# Tuning a nanobody against a DUF6922 protein

Our target is a DUF6922 domain-containing protein from Bacteroidota: MNDKNISPKDFSPHLFWDVDVATLDFEKHKIFVIRRVMEYGKLNDWHLLKSRFSMDEIKEAIISARSMDPKVVSFMSLLTNVPKESFRCYTNQQSTPTFYGY

Our starting nanobody, numbered sequentially like the target, is: QVQLQESGGGLVQAGGSLRLSCAVSGIDIEDYWLYWYRQAPGKQRELVAIIAPFGVAAYADSAKGRFTISRDNTKNTVYLQMDNLKPEDTAVYYCNADRRSLDYWGQGTQVTVSS

Predicted complex (target, then binder):
């Protein structure tokens, strides 16, 4: 049973620093919300995510995401026994500019 | 200054158990993805286990059913319980903490499993 009363504003504010949280829609922006929680979430954010989305929905969003932190891909690959090669972001890897000028 | 210090390695007979600890200072592990890797002589470093900030763990096939990663945020420590050890588990074991592009490694602890 998914808790449909959970809204994006119930998540930690640090997850959505670059958007107006009032504009987020869990149906339209499912992959984005799941990605932010998996990459930057704290424990409570994970509990909220699991209350709103099934594990199958979370898995499918991560597999189909165009961009995902490699540590999340590694984790989900091991957790679900899905090879990394099946993840869209893994097969779509491109040159990535340095964020901080290392 | 961030430091990760592994301990608990040593020599153990096949079938035995060891518990590795990784004491962390300089960061709060609460928000970090935590890993154990291992590297045997002449081999590539390989992932053994991951535990997410939200507490869910995942394991490489070589570790499933025998190893358990856990975290204690109040002691700022990550653990690897290794049971039913085999000679092929002989390696230097490293803990790793990762948050975005911030990536910290310990210096490793030797585990040697004799037949």

Every structure and binding effect here is predicted by computation rather than measured.

## Trial 1: A52T/V56I

We begin with A52T/V56I in the binder's CDR2, where both original residues rest against target F75. The pair is worth a look, because it impairs predicted binding. Both replacements still meet F75, and I56 reaches target W46, but binder F54 loses F75 and binder D98 loses target K71. Perhaps the extra bulk displaces the neighbors.

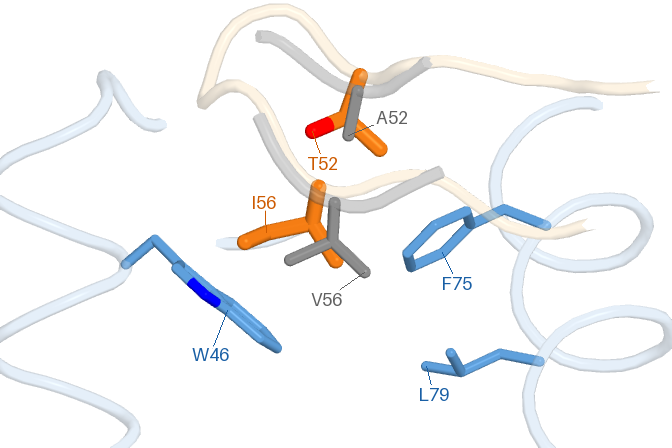
A52T/V56I beside target W46, F75 and L79, with old side chains in gray, new ones in orange and target residues in blue. Dashes in these pictures mark polar contacts in a single prediction; a bond that most other predictions lack is treated as absent in the text.

## Trial 2: D31S/Y59F

Next comes D31S/Y59F. In CDR1, D31 only grazes target K42, as Y59 in CDR2 does target L78. It seems that the pair, placed in the running best, is unfavorable to predicted binding. S31 has no lasting contact, and F59 still grazes L78. These small differences don't explain the result.

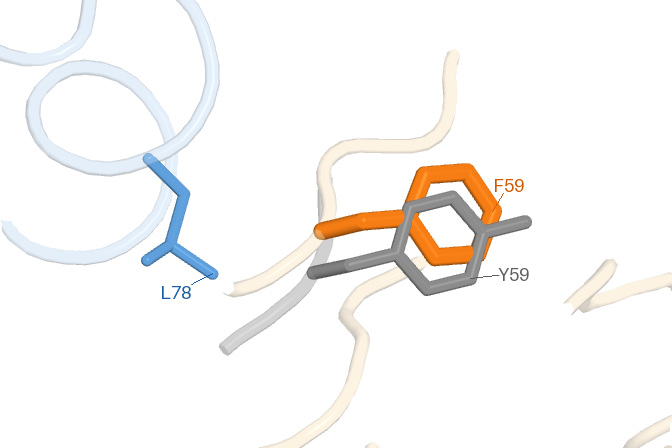
Y59F beside target L78.

## Trial 3: Y59P/R100P

Y59P/R100P puts prolines at binder Y59, on the edge of target L78, and at CDR3's R100, which leans on target Y40. This variant versus the running best: weaker, by prediction. Both contacts survive, but framework L47 parts from L78. Proline restricts the backbone, so the binder may sit differently.

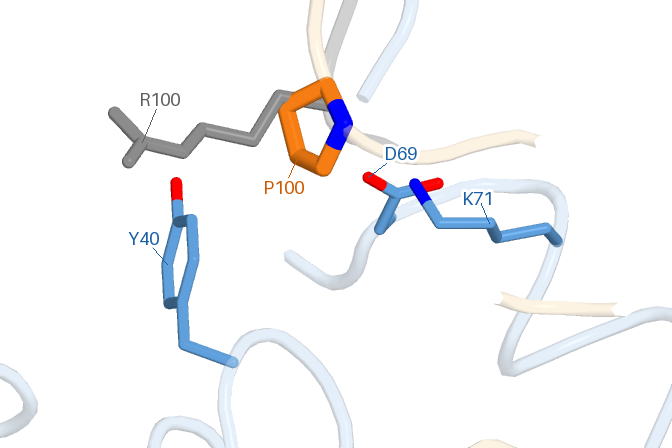
R100P with target Y40, D69 and K71.

## Trial 4: F54W/A58M

F54W/A58M enlarges two CDR2 residues. F54 nestles among target M38, L43, W46 and F75, while A58 lies against target F75, L78 and L79. The pair greatly weakens predicted binding. The binder can no longer be placed reliably, so we have no contacts to read. Overcrowding at either site is a reasonable guess.

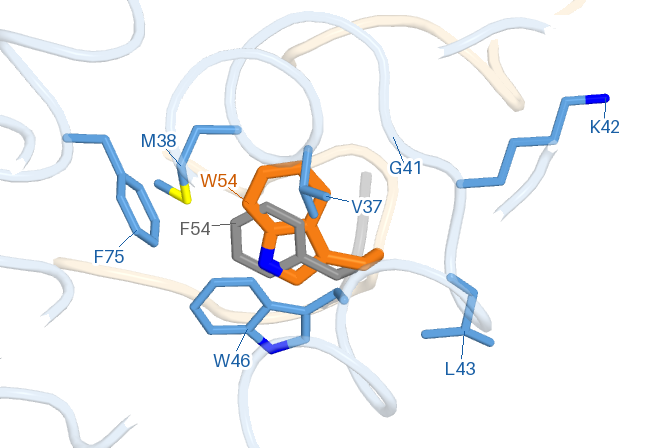
F54W among target M38, L43, W46 and F75.

## Trial 5: Y35F/D98G

Now consider Y35F/D98G. Y35 in CDR1 brushes target K71, and D98 in CDR3 presses against it. Bearing these mutations, the binder is predicted to bind more strongly, and it becomes the running best. F35 now packs against K71, G98 hardly meets it, and the backbone of binder R100 hydrogen-bonds to it. Removing a hydroxyl and a side chain may let the lysine settle in, though we can't separate the two effects.

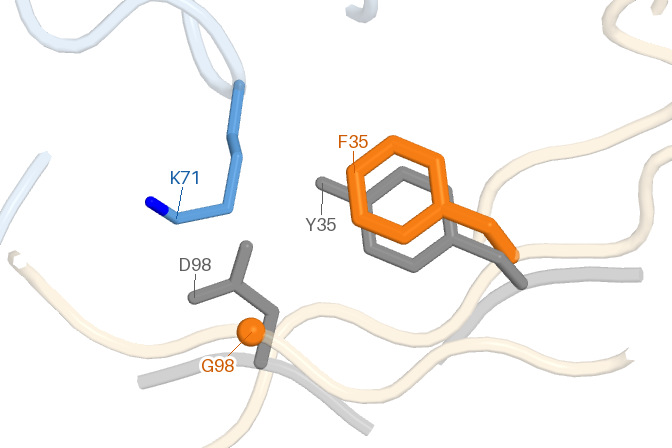
Y35F/D98G around target K71.

## Trial 6: I50N/R100Y

I50N/R100Y alters CDR2's I50, which covers target S74, F75 and L78, and binder R100, which contacts target Y40 and K71. We assess this variant's predicted binding, and it is far weaker than that of the running best. N50 retains only F75. The binder's new Y100 packs against target E39, Y40 and D69 with hydrogen bonds to both acids, while binder N96 and D103 engage K71. Those gains apparently cannot offset a polar residue on a greasy surface, the missing arginine, or both.

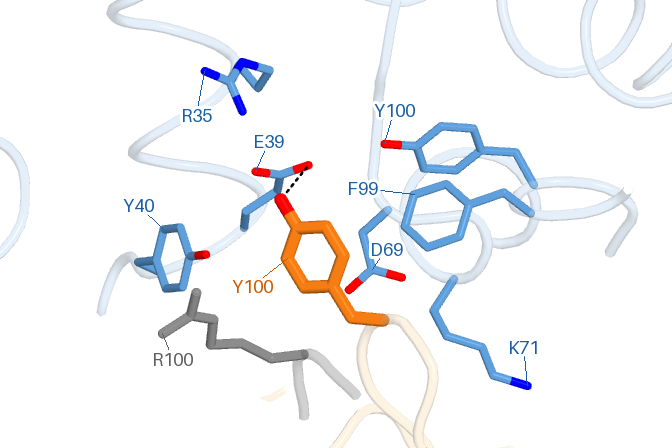
R100Y with target E39, Y40, D69 and K71.

## Trial 7: P53L/F54Y

With P53L/F54Y we return to CDR2, where P53 skims target G41 and F54 occupies the patch around target M38 and W46. The pair is worth a look, because it doesn't appreciably move predicted binding, and we don't keep it. L53 reaches target Y40. Y54 hydrogen-bonds to the M38 backbone and keeps its packing, except against target L43. The new bond may only repay the cost of taking a hydroxyl out of water.

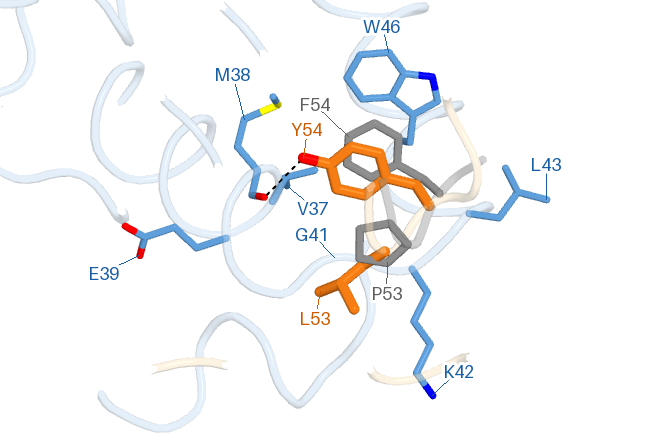
P53L/F54Y near target M38, G41, L43 and W46.

## Trial 8: W33Y/Y59N

In W33Y/Y59N, CDR1's W33 starts out against target K71, V72 and F75, while binder Y59 just reaches target L78. It seems that the pair, placed in the running best, is favorable to predicted binding, so we carry both forward. Y33 preserves the packing and hydrogen-bonds to the backbone of target M38, while N59 stays peripheral. Binder D103 gains a salt bridge to K71, and binder R100 moves its backbone bond from K71 to target D69. Tyrosine plausibly helps by adding a polar anchor, but it isn't tested alone.

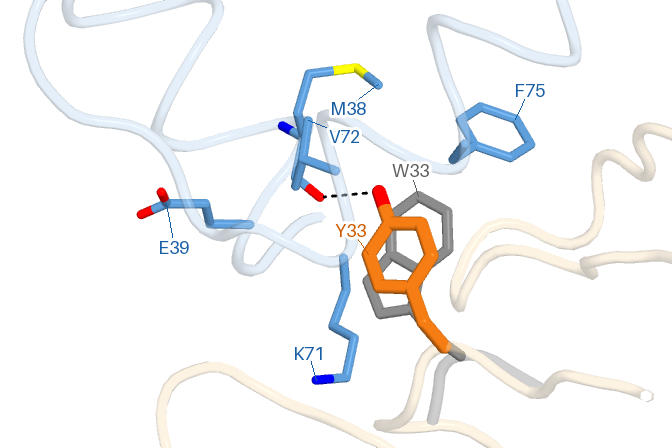
W33Y with target M38, K71, V72 and F75.

## Trial 9: D31S/F35L

D31S/F35L changes CDR1, where D31 by now forms a salt bridge with target K42 and F35 lies against target K71. This variant versus the running best: stronger in the prediction, so both mutations stay. S31 gives up the bridge, and L35 holds on to K71. Binder Y37 gains a hydrogen bond to the backbone of target Y102, binder N96 bonds to K71, and binder R100 pairs with target E39. The smaller leucine may allow a closer fit, although serine could contribute too.

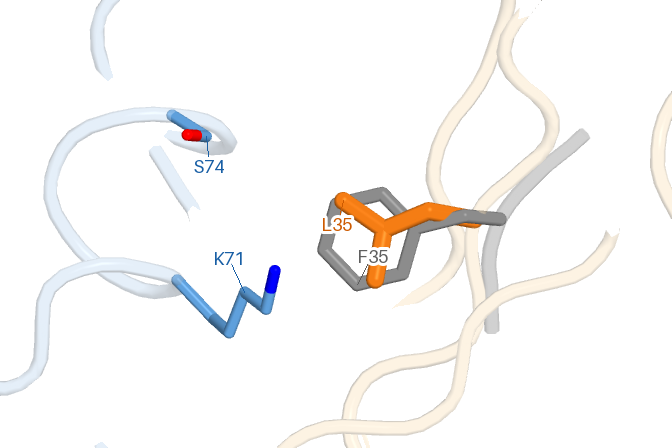
F35L beside target K71 and S74.

## Trial 10: I50L/F54L

I50L/F54L brings two leucines into CDR2. At this point I50 touches target S74 and F75, and F54 touches target M38, K42, W46 and F75. The pair sharply weakens predicted binding. L50 keeps the same partners, but L54 loses M38 and F75. That suggests the patch needs the reach of an aromatic ring, though the altered branching at 50 may also matter.

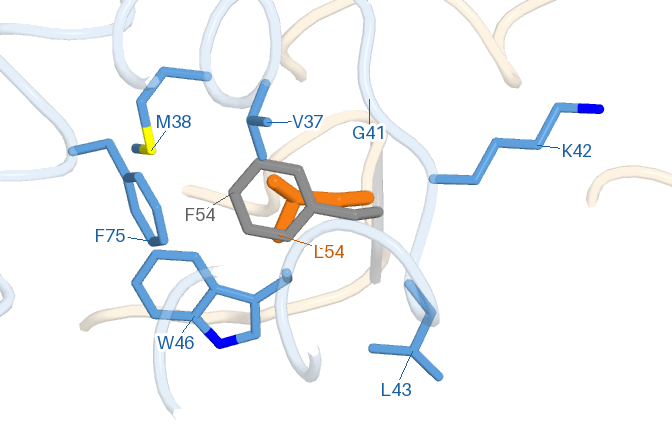
F54L among target M38, K42, W46 and F75.

## Trial 11: Y33P/N96D

Take Y33P/N96D. Binder Y33 bonds to the target's M38 backbone and packs against M38, K71, V72 and F75, while CDR3's N96 hydrogen-bonds to K71. Bearing these mutations, the binder is expected to bind less strongly. D96 makes a salt bridge with K71, but P33 keeps only K71. Elsewhere, hydrogen bonds to target Y40 and Y102 give way to ones with E39 and G41. Losing the tyrosine probably outweighs the new charge pair.

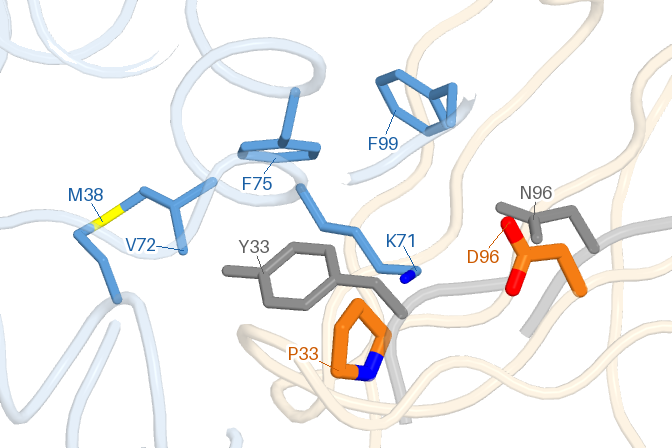
Y33P/N96D with target M38, K71, V72 and F75.

## Trial 12: Y33R/G98I

Y33R/G98I replaces that same tyrosine between target M38 and F75, along with binder G98, which scarcely meets target K71. When we assess this variant, its computed binding is far weaker than that of the running best. No trustworthy arrangement of the complex emerges. A positive charge beside K71 could be responsible, as could a branched side chain where glycine leaves room.

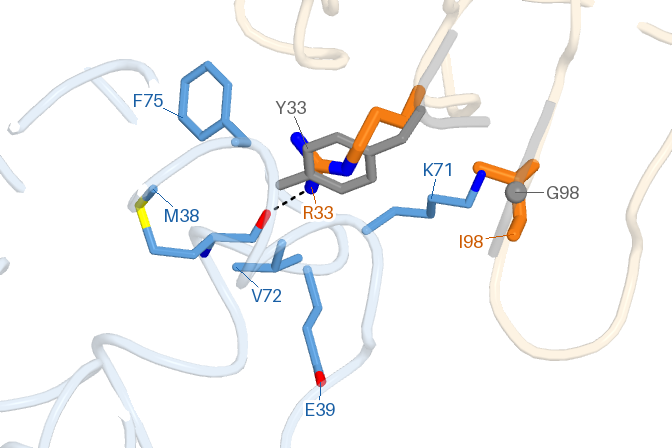
Y33R/G98I near target M38, E39, K71 and F75.

## Trial 13: Y33R/D103N

Y33R/D103N again puts arginine at the binder's M38-facing tyrosine, and neutralizes CDR3's D103, a salt-bridge partner of target K71. The pair is worth a look, because it impairs modelled binding. R33 keeps the bond to the target's M38 backbone but stops packing against M38 and F75, and N103 only skirts K71. The hydrogen bond may be insufficient without the ring, although the lost salt bridge clouds that reading.

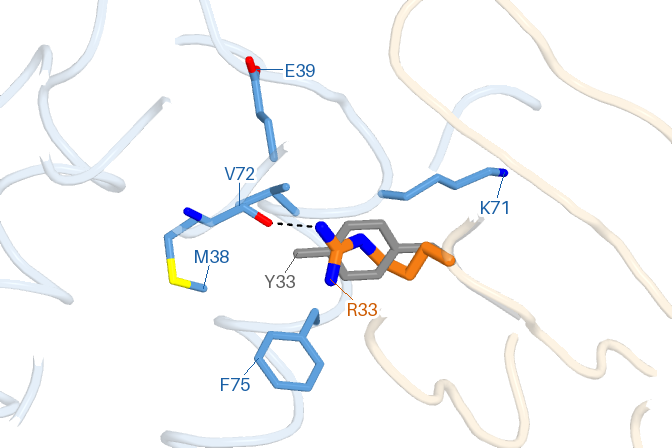
Y33R with target M38, K71, V72 and F75.

## Trial 14: N59M/G98E

N59M/G98E changes two light contacts, binder N59 near target L78 and binder G98 near target K71. It seems that the pair, placed in the running best, is unfavorable to predicted binding. M59 remains marginal. E98 packs against K71 but approaches the negative target D69, while binder N96 and D103 lose their bonds to K71 and binder Y37 its bond to target Y102. Repulsion and crowding at 98 are the likely causes.

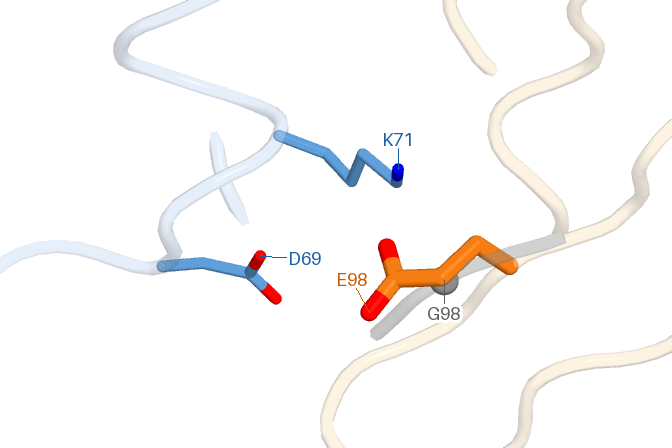
G98E beside target D69 and K71.

## Trial 15: N59V/D103Q

N59V/D103Q revisits binder N59, at the fringe of target L78, and binder D103, paired with target K71. This variant versus the running best: about equivalent in predicted binding, so the running best stands. V59 stays on the fringe. Q103 hydrogen-bonds to K71 and to the backbone of the target's Y100, which may compensate for the missing salt bridge.

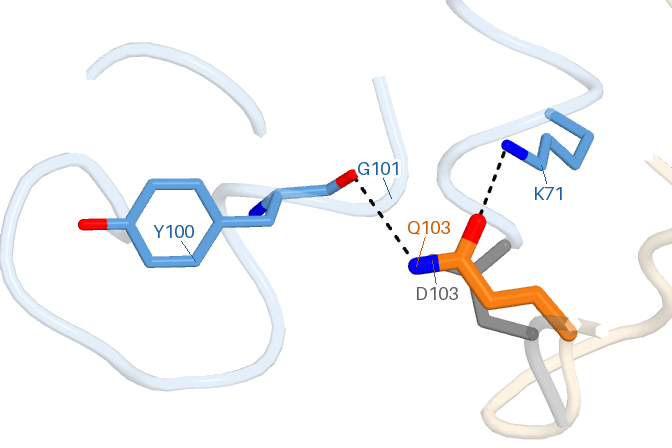
D103Q with target K71, Y100 and G101.

## Trial 16: Y33N/G98D

Y33N/G98D shrinks the binder tyrosine that spans target M38, K71, V72 and F75, and restores aspartate where G98 brushes K71. The pair severely weakens predicted binding. N33 makes only glancing contacts. D98 forms a salt bridge with K71 but sits close to target D69, and hydrogen bonds to target Y40 and Y102 disappear. We may be seeing lost packing and charge repulsion together.

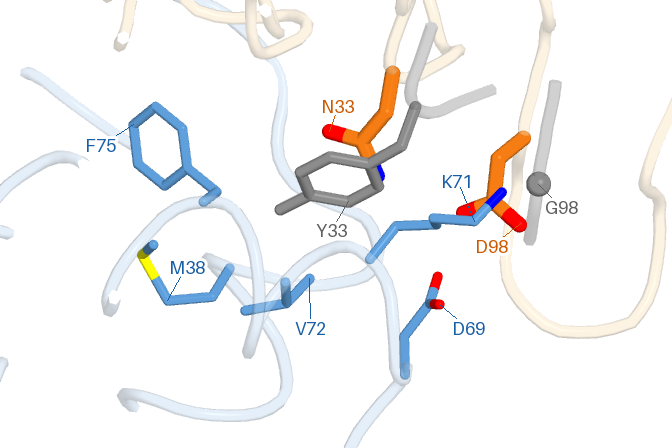
Y33N/G98D among target M38, D69, K71, V72 and F75.

## Trial 17: Y33W/R100G

Y33W/R100G returns tryptophan to the site bonded to target M38, and removes the binder arginine that pairs with target E39 and hydrogen-bonds to target Y40. Bearing these mutations, the binder is predicted to bind less strongly. W33 packs against target K71, V72 and F75 but lets go of M38. G100 keeps just the backbone bond to target D69. Both losses probably count, despite a new hydrogen bond from binder D61 to target N81.

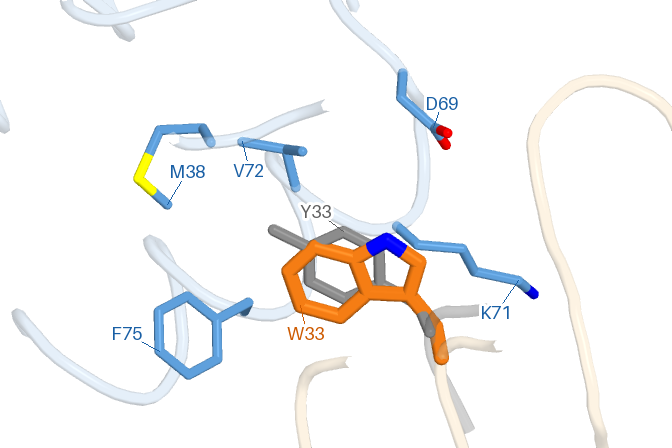
Y33W with target M38, K71, V72 and F75.

## Trial 18: V56E/N59D

V56E/N59D adds two acids to CDR2, where V56 rests on target W46 and F75 and N59 grazes target L78. We assess this variant's predicted binding and find it on par with the running best, which we retain. E56 keeps the packing and hydrogen-bonds to W46, D59 remains peripheral, and binder I50 regains L78. Glutamate's carbon chain can apparently stand in for valine here.

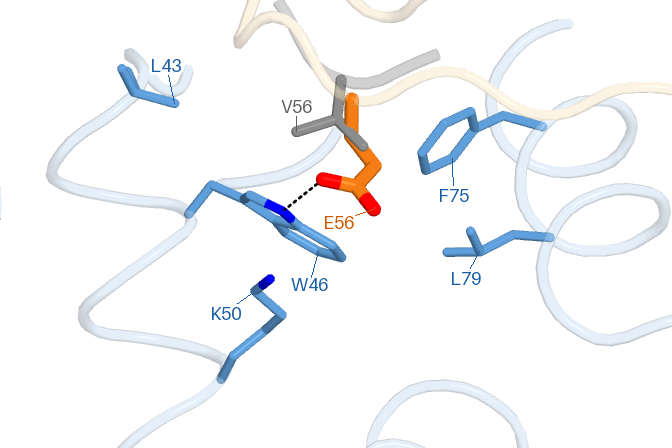
V56E near target W46, K50 and F75.

## Trial 19: I50M/F54I

I50M/F54I changes binder I50, against target S74 and F75, and binder F54, against target M38, K42, W46 and F75. Assessing this variant, we find its computed binding weaker than that of the running best. M50 adds target L78, but I54 exchanges M38 and F75 for target G41, and hydrogen bonds to target Y40 and Y102 are lost. As with leucine, the missing ring at 54 is a plausible cause.

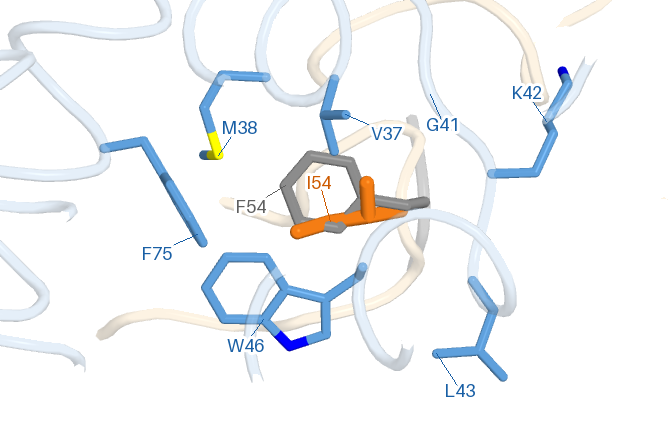
F54I among target M38, G41, K42, W46 and F75.

## D31S/W33Y/Y35L/Y59N/D98G

The overall best is the design from trial 9, carrying D31S/W33Y/Y35L/Y59N/D98G. It is predicted to bind far better than the start, and its interface is modelled with confidence.

Here is its sequence: QVQLQESGGGLVQAGGSLRLSCAVSGIDIESYYLLWYRQAPGKQRELVAIIAPFGVAANADSAKGRFTISRDNTKNTVYLQMDNLKPEDTAVYYCNAGRRSLDYWGQGTQVTVSS

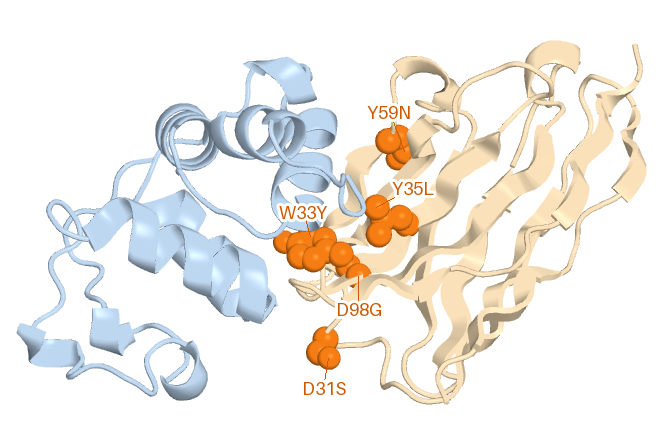
The whole final complex, with the target in pale blue, the binder in pale orange and side chains that differ from the start as orange spheres.

So what does this target want? Our mutations all come in pairs, so preferences at single positions are inferences. The predictions favor two aromatic anchors on the binder. Tyrosine at 33 packs against target K71, V72 and F75 while bonding to the M38 backbone. Phenylalanine at 54, or perhaps tyrosine, spans target M38, W46 and F75. Around them, binder L47, I50, A52, V56 and A58 cover the target's helical surface with small or medium hydrophobic side chains, though 56 also accepts glutamate.

Around target K71, the predictions favor leucine at binder position 35, glycine at 98 and polar partners at 96 and 103. Arginine at binder position 100 ties in target E39 and Y40, and framework Y37 holds the backbone of target Y102.

They disfavor designs that lose the ring at binder position 33 or 54, enlarge 54 and 58 together, replace the isoleucine at 50 or the arginine at 100, or put bulk or negative charge at 98. A new salt bridge to target K71 does not rescue predicted binding when the neighboring packing is lost.